Client: The target is a TNase-like domain-containing protein from Alphaproteobacteria, with this sequence: MNHRLSFMLAAALLATALPAFAQPVHLTMCGNRPNTADKTCLVDGDTLWLHGENIRLKDFDTPEPQTAICGGAAEVALAHKASARMLELLNGNDWTIERFGTDGTRSKRRVATIRIDGRDVGDILIEEGLARRWPNGKEWWCAQ

The starting minibinder is: MKKYTKEELKELAREYAKSYGEFKSKELIKRYKPKTKKDKKELRKIIVETVGDAFGSYVKVLGEQGVKKYDEFEDIFEEVFKEVIDKELAKQ

Predicted starting complex, target first:
Amino acid sequence: MNHRLSFMLAAALLATALPAFAQPVHLTMCGNRPNTADKTCLVDGDTLWLHGENIRLKDFDTPEPQTAICGGAAEVALAHKASARMLELLNGNDWTIERFGTDGTRSKRRVATIRIDGRDVGDILIEEGLARRWPNGKEWWCAQ
Amino acid sequence: MKKYTKEELKELAREYAKSYGEFKSKELIKRYKPKTKKDKKELRKIIVETVGDAFGSYVKVLGEQGVKKYDEFEDIFEEVFKEVIDKELAKQ
């Protein structure tokens, strides 16, 4: 007599541990939004908020959006282009975020790197003429 | 790279704080159009909360200069930022 070892076929659905990616649903510019626990928006081309966490992107610098700094109206225009491009990149692609420590400010901003297909988004902006390497790259928009 | 003295860095902190404080105040006053003392008091709190983002724009200068302790510059920045907010709200 053949003994059949009858195992009920267990559902093949295994709970997989998904990687903890900071994938916001959709970013918009922060504008005048208050610093709430759910704040999720782009401040400028190198700074954003994700779920109340203020993030400074590491190792690059975009122009400042106000006219009083160094490059006047030309700097402001470039700052808006850099911000618009960062929104396109982060809203149009899957990306990962690597968190480091915080900066030395009272806000204790998170220092982080965001990558699309393994490429630092800061490198993309620099290649497109929308950012500089920080701290040693020249702030070339100041001389326009 | 241009090197700044400590006093030049303090003056830059005042200039950044004034520029950002005016920008944020005018933007938020235009949006909220405060009518009452209570409205102005609440709006002041909202504008003051933007100081961290504003200081973030200046602190890159300190990083380039190798400054290790920011507290003195952050104090100056916050003081001027609040002064500008109060001036802009007083015009309403």

Consultant: All the structures and binding changes discussed here are computed predictions, and none has been checked by measurement.

Client: In the first round, after mutating aspartate 75 to tyrosine, how well does this binder bind?

Consultant: Probably far less well than before. Asp75, on the binder's third helix, forms a salt bridge with target Arg106. Tyrosine removes the negative charge, and the variant has no reliably predicted placement, which suggests that the pairing matters. The start remains the running best.

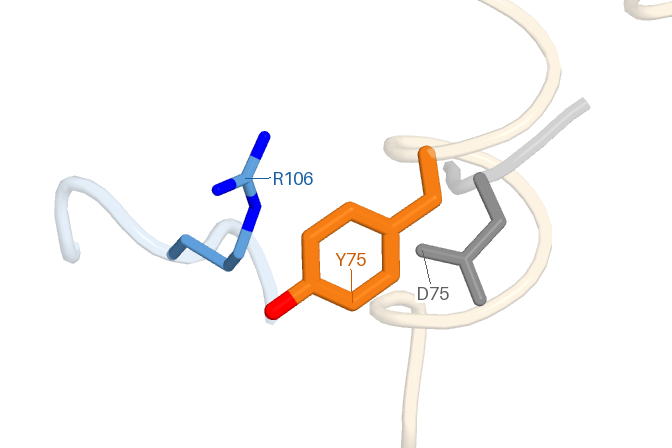
Binder aspartate 75 to tyrosine beside target Arg106, with the old side chain gray, the new one orange and target residues blue. The close-ups each come from a single predicted structure, whose polar contacts are dashed; some don't hold up in repeat predictions, and the text doesn't count them.

Client: How does tyrosine 20 to lysine look for binding?

Consultant: Poor; predicted binding deteriorates sharply, so tyrosine stays. On the binder's first helix, Tyr20 hydrogen-bonds to target Glu64 and Gln66 and rests against the latter. The lysine variant's position is uncertain, but a flexible, charged chain is presumably no substitute for the ring and its hydroxyl.

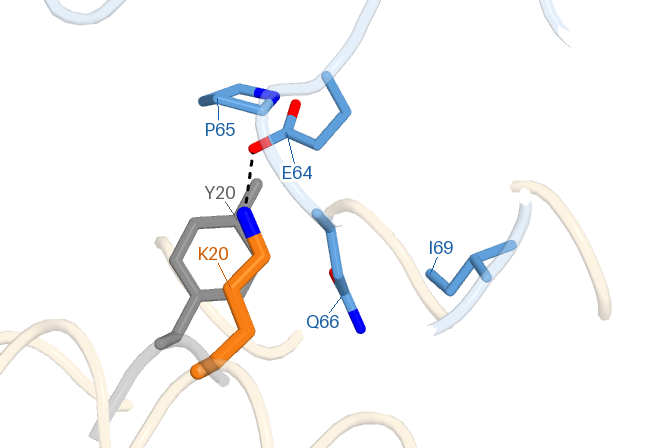
Binder tyrosine 20 to lysine, with target Glu64, Pro65, Gln66 and Ile69.

Client: Is the interaction with the target likely to be reinforced by tyrosine 70 to leucine?

Consultant: No, likely left as is. From the binder's third helix, either side chain lies against target Gly104 and Thr105, so this loop contact seems not to require an aromatic ring. The running best keeps its tyrosine.

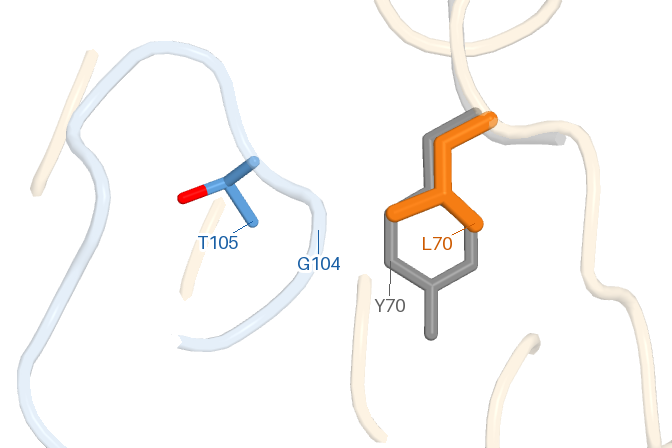
Binder tyrosine 70 to leucine, with target Gly104 and Thr105.

Client: Would you expect aspartate 53 to phenylalanine to loosen this binder's hold on the target?

Consultant: Yes, the predicted hold loosens greatly, and the mutation is dropped. Asp53, on the binder's second helix, touches target Val43 and hydrogen-bonds to target Trp49. With phenylalanine, no dependable arrangement emerges. Its ring cannot accept that bond and may be too bulky against these strands.

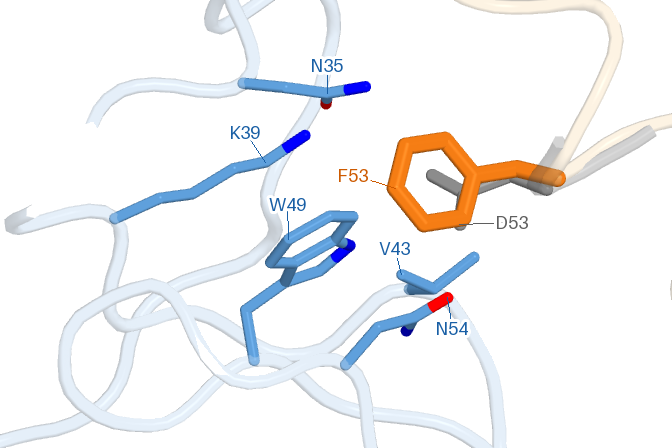
Binder aspartate 53 to phenylalanine, overlaid on the earlier design's pose, with target Val43, Trp49 and Asn54.

Client: After glutamate 27 to arginine, how well does it bind?

Consultant: Probably about as well as before. Glu27, on the binder's first helix, only grazes target Asn32, and arginine only grazes target Gly31, which may be why reversing the charge matters so little. Elsewhere, binder Lys60 gains a salt bridge with target Glu139 but nears the like charge of target Arg132. Glutamate stays.

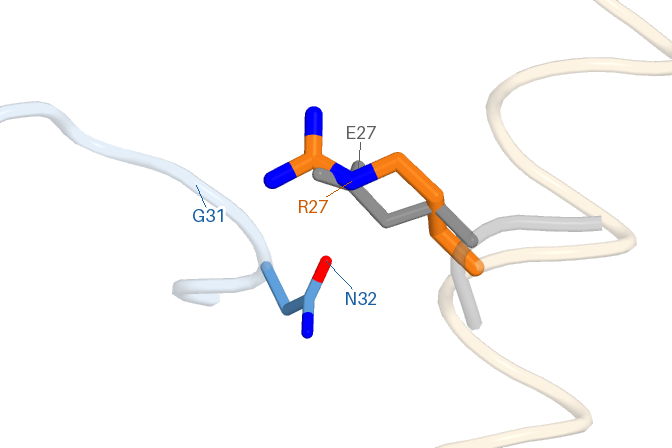
Binder glutamate 27 to arginine, with target Gly31 and Asn32.

Client: How does glutamate 49 to histidine look?

Consultant: Poor; modelled binding declines, so it is set aside. The backbone of Glu49, on the binder's second helix, hydrogen-bonds to target Asn35. Histidine leans on target Pro34 instead, while binder Ile46 meets target Asn32. The added packing apparently fails to repay the lost bond.

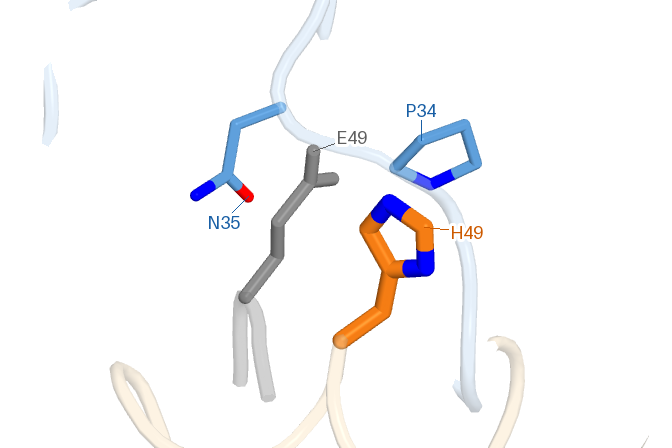
Binder glutamate 49 to histidine, with target Pro34 and Asn35.

Client: Is the interaction likely to be reinforced by threonine 50 to glutamine?

Consultant: Yes, likely reinforced a great deal, and this becomes the running best. Thr50, on the binder's second helix, has no lasting target contact, whereas the longer glutamine just reaches the target loop at Gly31, Asn32 and Arg33. Binder Glu49 gains packing and a hydrogen bond with target Asn35, and binder Ser57 trades its hydrogen bond to target Glu64 for packing. A longer polar side chain may suit that loop, though such light contacts hardly explain the size of the gain.

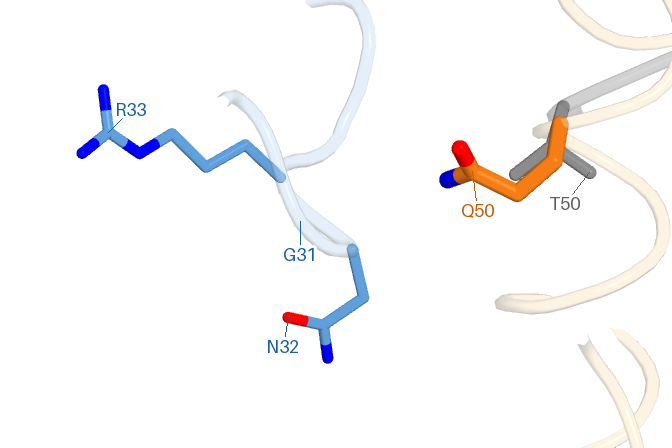
Binder threonine 50 to glutamine, with target Gly31, Asn32 and Arg33.

Client: With binder Gln50 carried forward, would you expect glutamate 78 to aspartate to loosen the hold?

Consultant: Yes, it is predicted to loosen severely, so glutamate stays. Glu78, on the binder's third helix, makes a salt bridge with target Arg106. Aspartate keeps the charge but is one carbon shorter, and the variant cannot be placed with confidence. I infer that reach matters as well as charge.

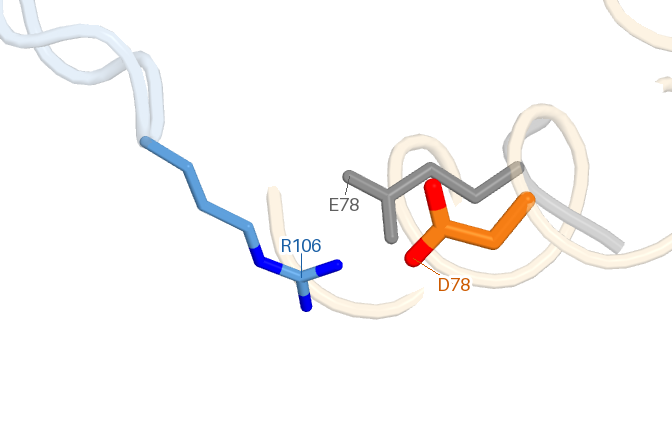
Binder glutamate 78 to aspartate, overlaid on the earlier design's pose, with target Arg106.

Client: After tyrosine 16 to phenylalanine, how well does it bind?

Consultant: Probably much less well. Tyr16, on the binder's first helix, sits against target Thr67 and Ile69. Removing just its hydroxyl leaves no trustworthy model of the complex, which those packing contacts alone do not explain. The running best retains tyrosine.

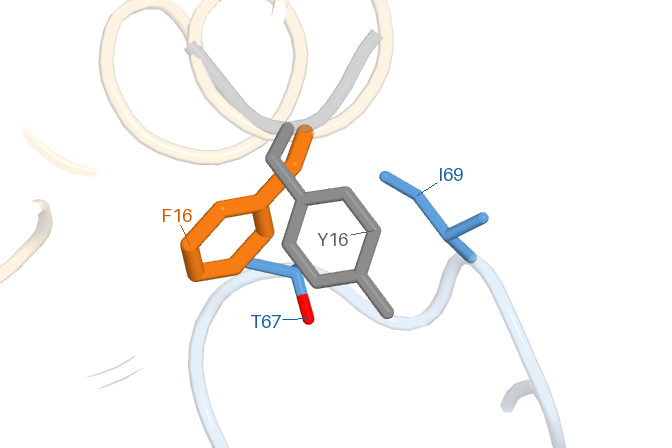
Binder tyrosine 16 to phenylalanine, overlaid on the earlier design's pose, with target Thr67 and Ile69.

Client: How does the binder's glutamate 64 to phenylalanine look?

Consultant: Very poor; computed binding falls steeply, and the mutation is discarded. This second-helix glutamate forms a salt bridge with target Arg132, hydrogen-bonds to target Trp134, and lies against both that tryptophan and target Pro135. Phenylalanine keeps only the proline contact, and binder Lys60 also loses its packing against target Trp134. The patch seems to need a polar, charged partner.

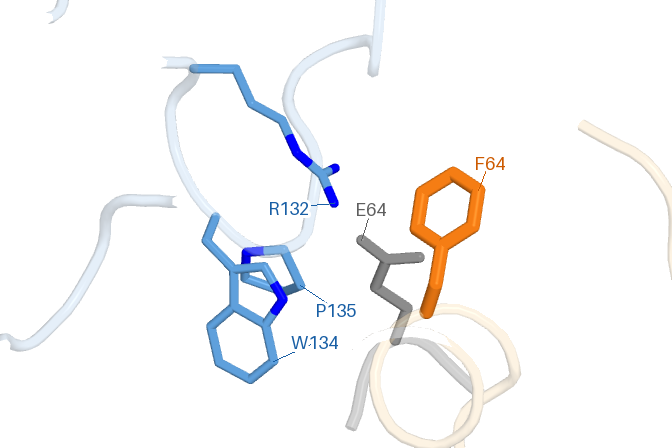
Binder glutamate 64 to phenylalanine, with target Arg132, Trp134 and Pro135.

Client: Is isoleucine 85 to leucine likely to reinforce the interaction?

Consultant: No, it likely undermines it badly, so isoleucine stays. Neither side chain, on the binder's third helix, keeps contact with the target. Yet binder Ser19 and Tyr20 come away from target Thr67, and binder Tyr32 loses a hydrogen bond to target Asn32, while other contacts form. The different branching may shift how the binder's helices fit together.

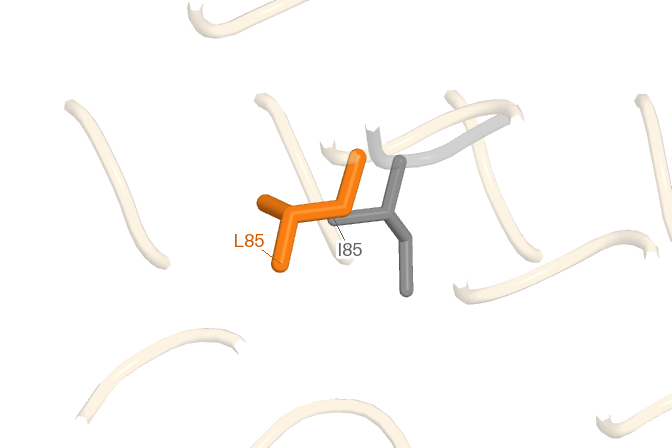
Binder isoleucine 85 to leucine, with no target residue near enough to draw.

Client: Would you expect phenylalanine 23 to leucine to loosen the hold?

Consultant: Yes, I expect a much looser hold. Both residues, on the binder's first helix, touch target Gln66, but with leucine, binder Ser19 and Tyr20 lose their packing against target Thr67. The helix may sit differently along this loop, and new hydrogen bonds to target Glu64 apparently do not compensate. Phenylalanine stays.

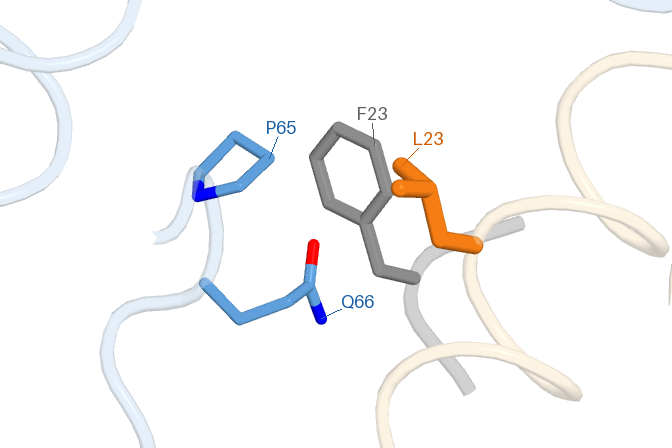
Binder phenylalanine 23 to leucine, with target Pro65 and Gln66.

Client: After leucine 28 to phenylalanine, how well does it bind?

Consultant: Probably better than before, making this the running best. Leu28, on the binder's first helix, contacts target Asn32, while phenylalanine covers target Arg33 too. Binder Glu27 settles against target Gly31 and binder Arg31 hydrogen-bonds to target Asn32, although binder Tyr32 and Glu49 lose hydrogen bonds. The broad ring plausibly gives the loop more surface to rest on.

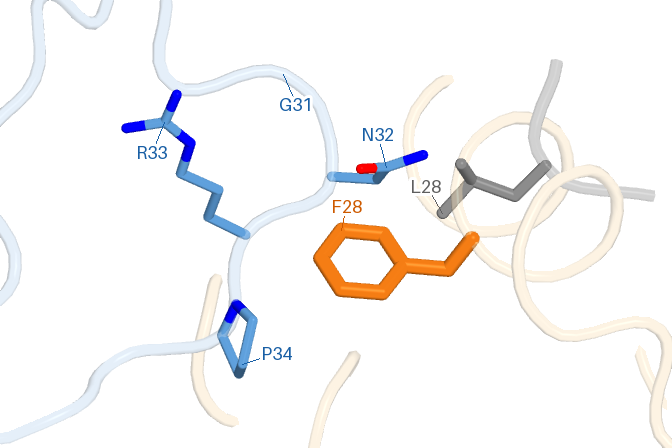
Binder leucine 28 to phenylalanine, with target Gly31, Asn32, Arg33 and Pro34.

Client: Keeping binder Phe28, how does arginine 31 to glycine look?

Consultant: Promising: predicted binding improves, and the mutation joins the running best. Arg31, on the binder's first helix, touches and hydrogen-bonds to target Asn32, which glycine scarcely reaches. Binder Tyr32, however, now lies against that asparagine and bonds to its backbone. Removing the long side chain may let its neighbour fit better.

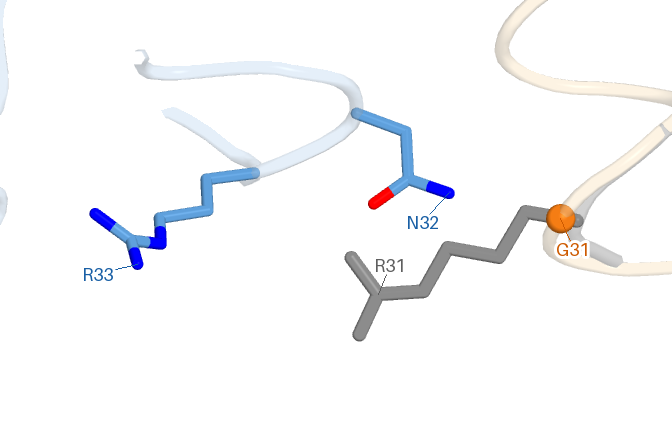
Binder arginine 31 to glycine, with target Asn32 and Arg33.

Client: Is the interaction likely to be reinforced by glutamine 50 to tyrosine?

Consultant: No, likely undermined, so glutamine stays. By this round, binder Gln50 hydrogen-bonds to target Asn35 and Lys39. Tyrosine bonds instead to the backbone of target Gly31 and Arg33, while binder Phe28 loses target Arg33 and binder Tyr32 loses its bond to target Asn32. The large ring seems to disturb a fit that the slimmer amide supports.

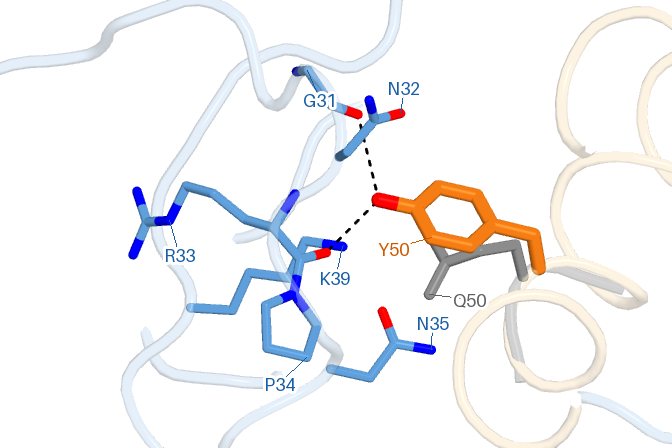
Binder glutamine 50 to tyrosine, with target Gly31, Arg33, Asn35 and Lys39.

Client: Would you expect phenylalanine 23 to asparagine to loosen the hold?

Consultant: No, the predicted hold is essentially unchanged. Packing against target Gln66 gives way to hydrogen bonds to its backbone, from binder Asn23 and Ser19. These may make up for the missing ring in a way that leucine cannot. The running best keeps phenylalanine.

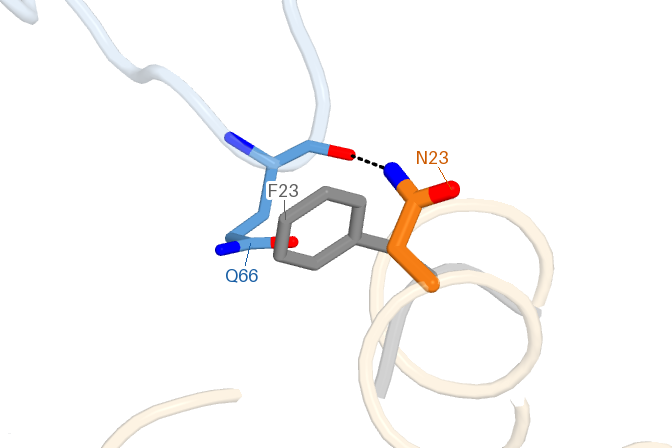
Binder phenylalanine 23 to asparagine, with target Gln66.

Client: After aspartate 53 to tryptophan, how well does it bind?

Consultant: Probably less well, so aspartate stays. Binder Asp53 now hydrogen-bonds to target Trp49 and Asn54. Tryptophan presses against target Val43 and Thr47 but makes neither bond. Together with the phenylalanine round here, this suggests that these strands prefer a small hydrogen-bond acceptor to an aromatic ring.

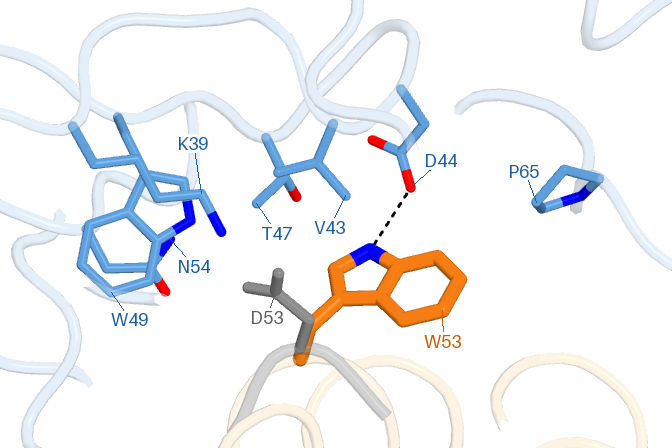
Binder aspartate 53 to tryptophan, with target Val43, Thr47, Trp49 and Asn54.

Client: How does the binder's glycine 31 to alanine look?

Consultant: Unremarkable, with predicted binding about the same. The added methyl makes fuller contact with target Asn32, while binder Ser19 slips off target Ile69. Either small residue appears acceptable, and glycine is retained.

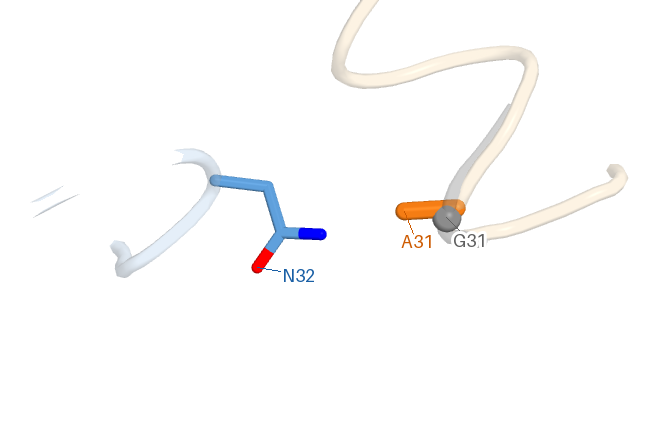
Binder glycine 31 to alanine, with target Asn32.

Client: Is glycine 56 to tryptophan likely to reinforce the interaction?

Consultant: No, it likely weakens it, so glycine stays. Gly56, on the binder's second helix, only brushes target Arg109. Tryptophan lies against target Arg56, Arg109 and Trp134, but binder Asp53 loses its packing with target Trp49. The bulk may push the helix out of position despite the extra contact.

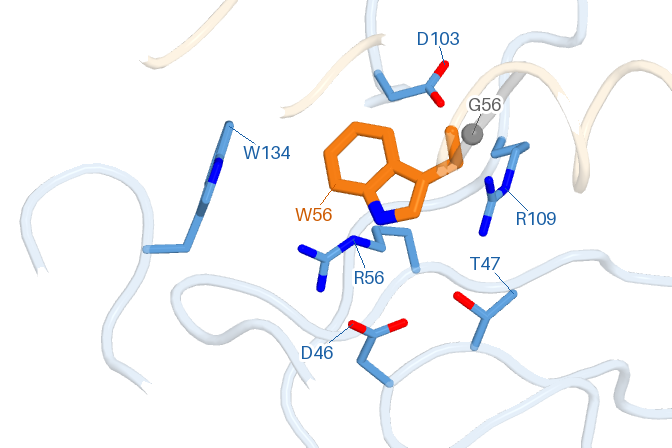
Binder glycine 56 to tryptophan, with target Arg56, Arg109 and Trp134.

Client: Which design comes out best overall?

Consultant: The one combining threonine 50 to glutamine, leucine 28 to phenylalanine and arginine 31 to glycine. It is predicted to bind far better than the start, with a confidently modelled interface. Its sequence is: MKKYTKEELKELAREYAKSYGEFKSKEFIKGYKPKTKKDKKELRKIIVEQVGDAFGSYVKVLGEQGVKKYDEFEDIFEEVFKEVIDKELAKQ

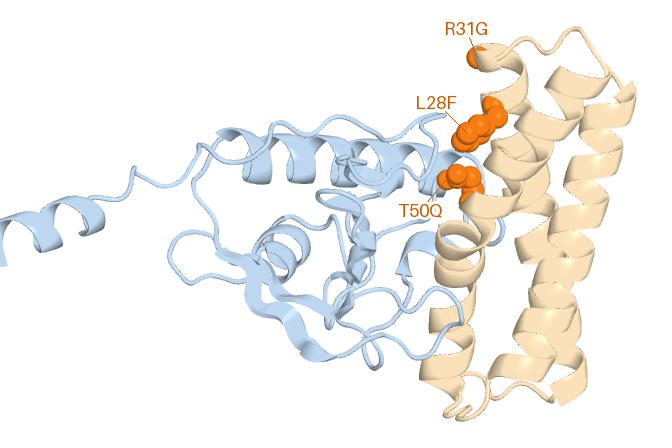
The whole final complex, with the target pale blue, the binder pale orange and side chains that differ from the start as orange spheres.

Client: What does this target want from a binder?

Consultant: The predictions favor acidic side chains facing its arginines: binder Asp75 and the long Glu78 at target Arg106, and binder Glu64 at target Arg132 and Trp134. They also favor a small acceptor, binder Asp53, at target Trp49 and Asn54, and binder Tyr16 and Tyr20 along the target loop from Gln66 to Ile69.

Around target Asn32 and Asn35, they favor a binder with an aromatic ring at 28, a small residue at 31 beside Tyr32, and glutamine's flexible amide at 50. Elsewhere, binder position 23 accepts phenylalanine or asparagine, 27 glutamate or arginine, and 70 tyrosine or leucine.

They argue against aromatic replacements at binder positions 49, 50, 53, 56, 64 and 75, and against lysine at 20. Even mild-looking swaps, namely phenylalanine at 16, aspartate at 78 and leucine at 23 or 85, carry a large predicted cost.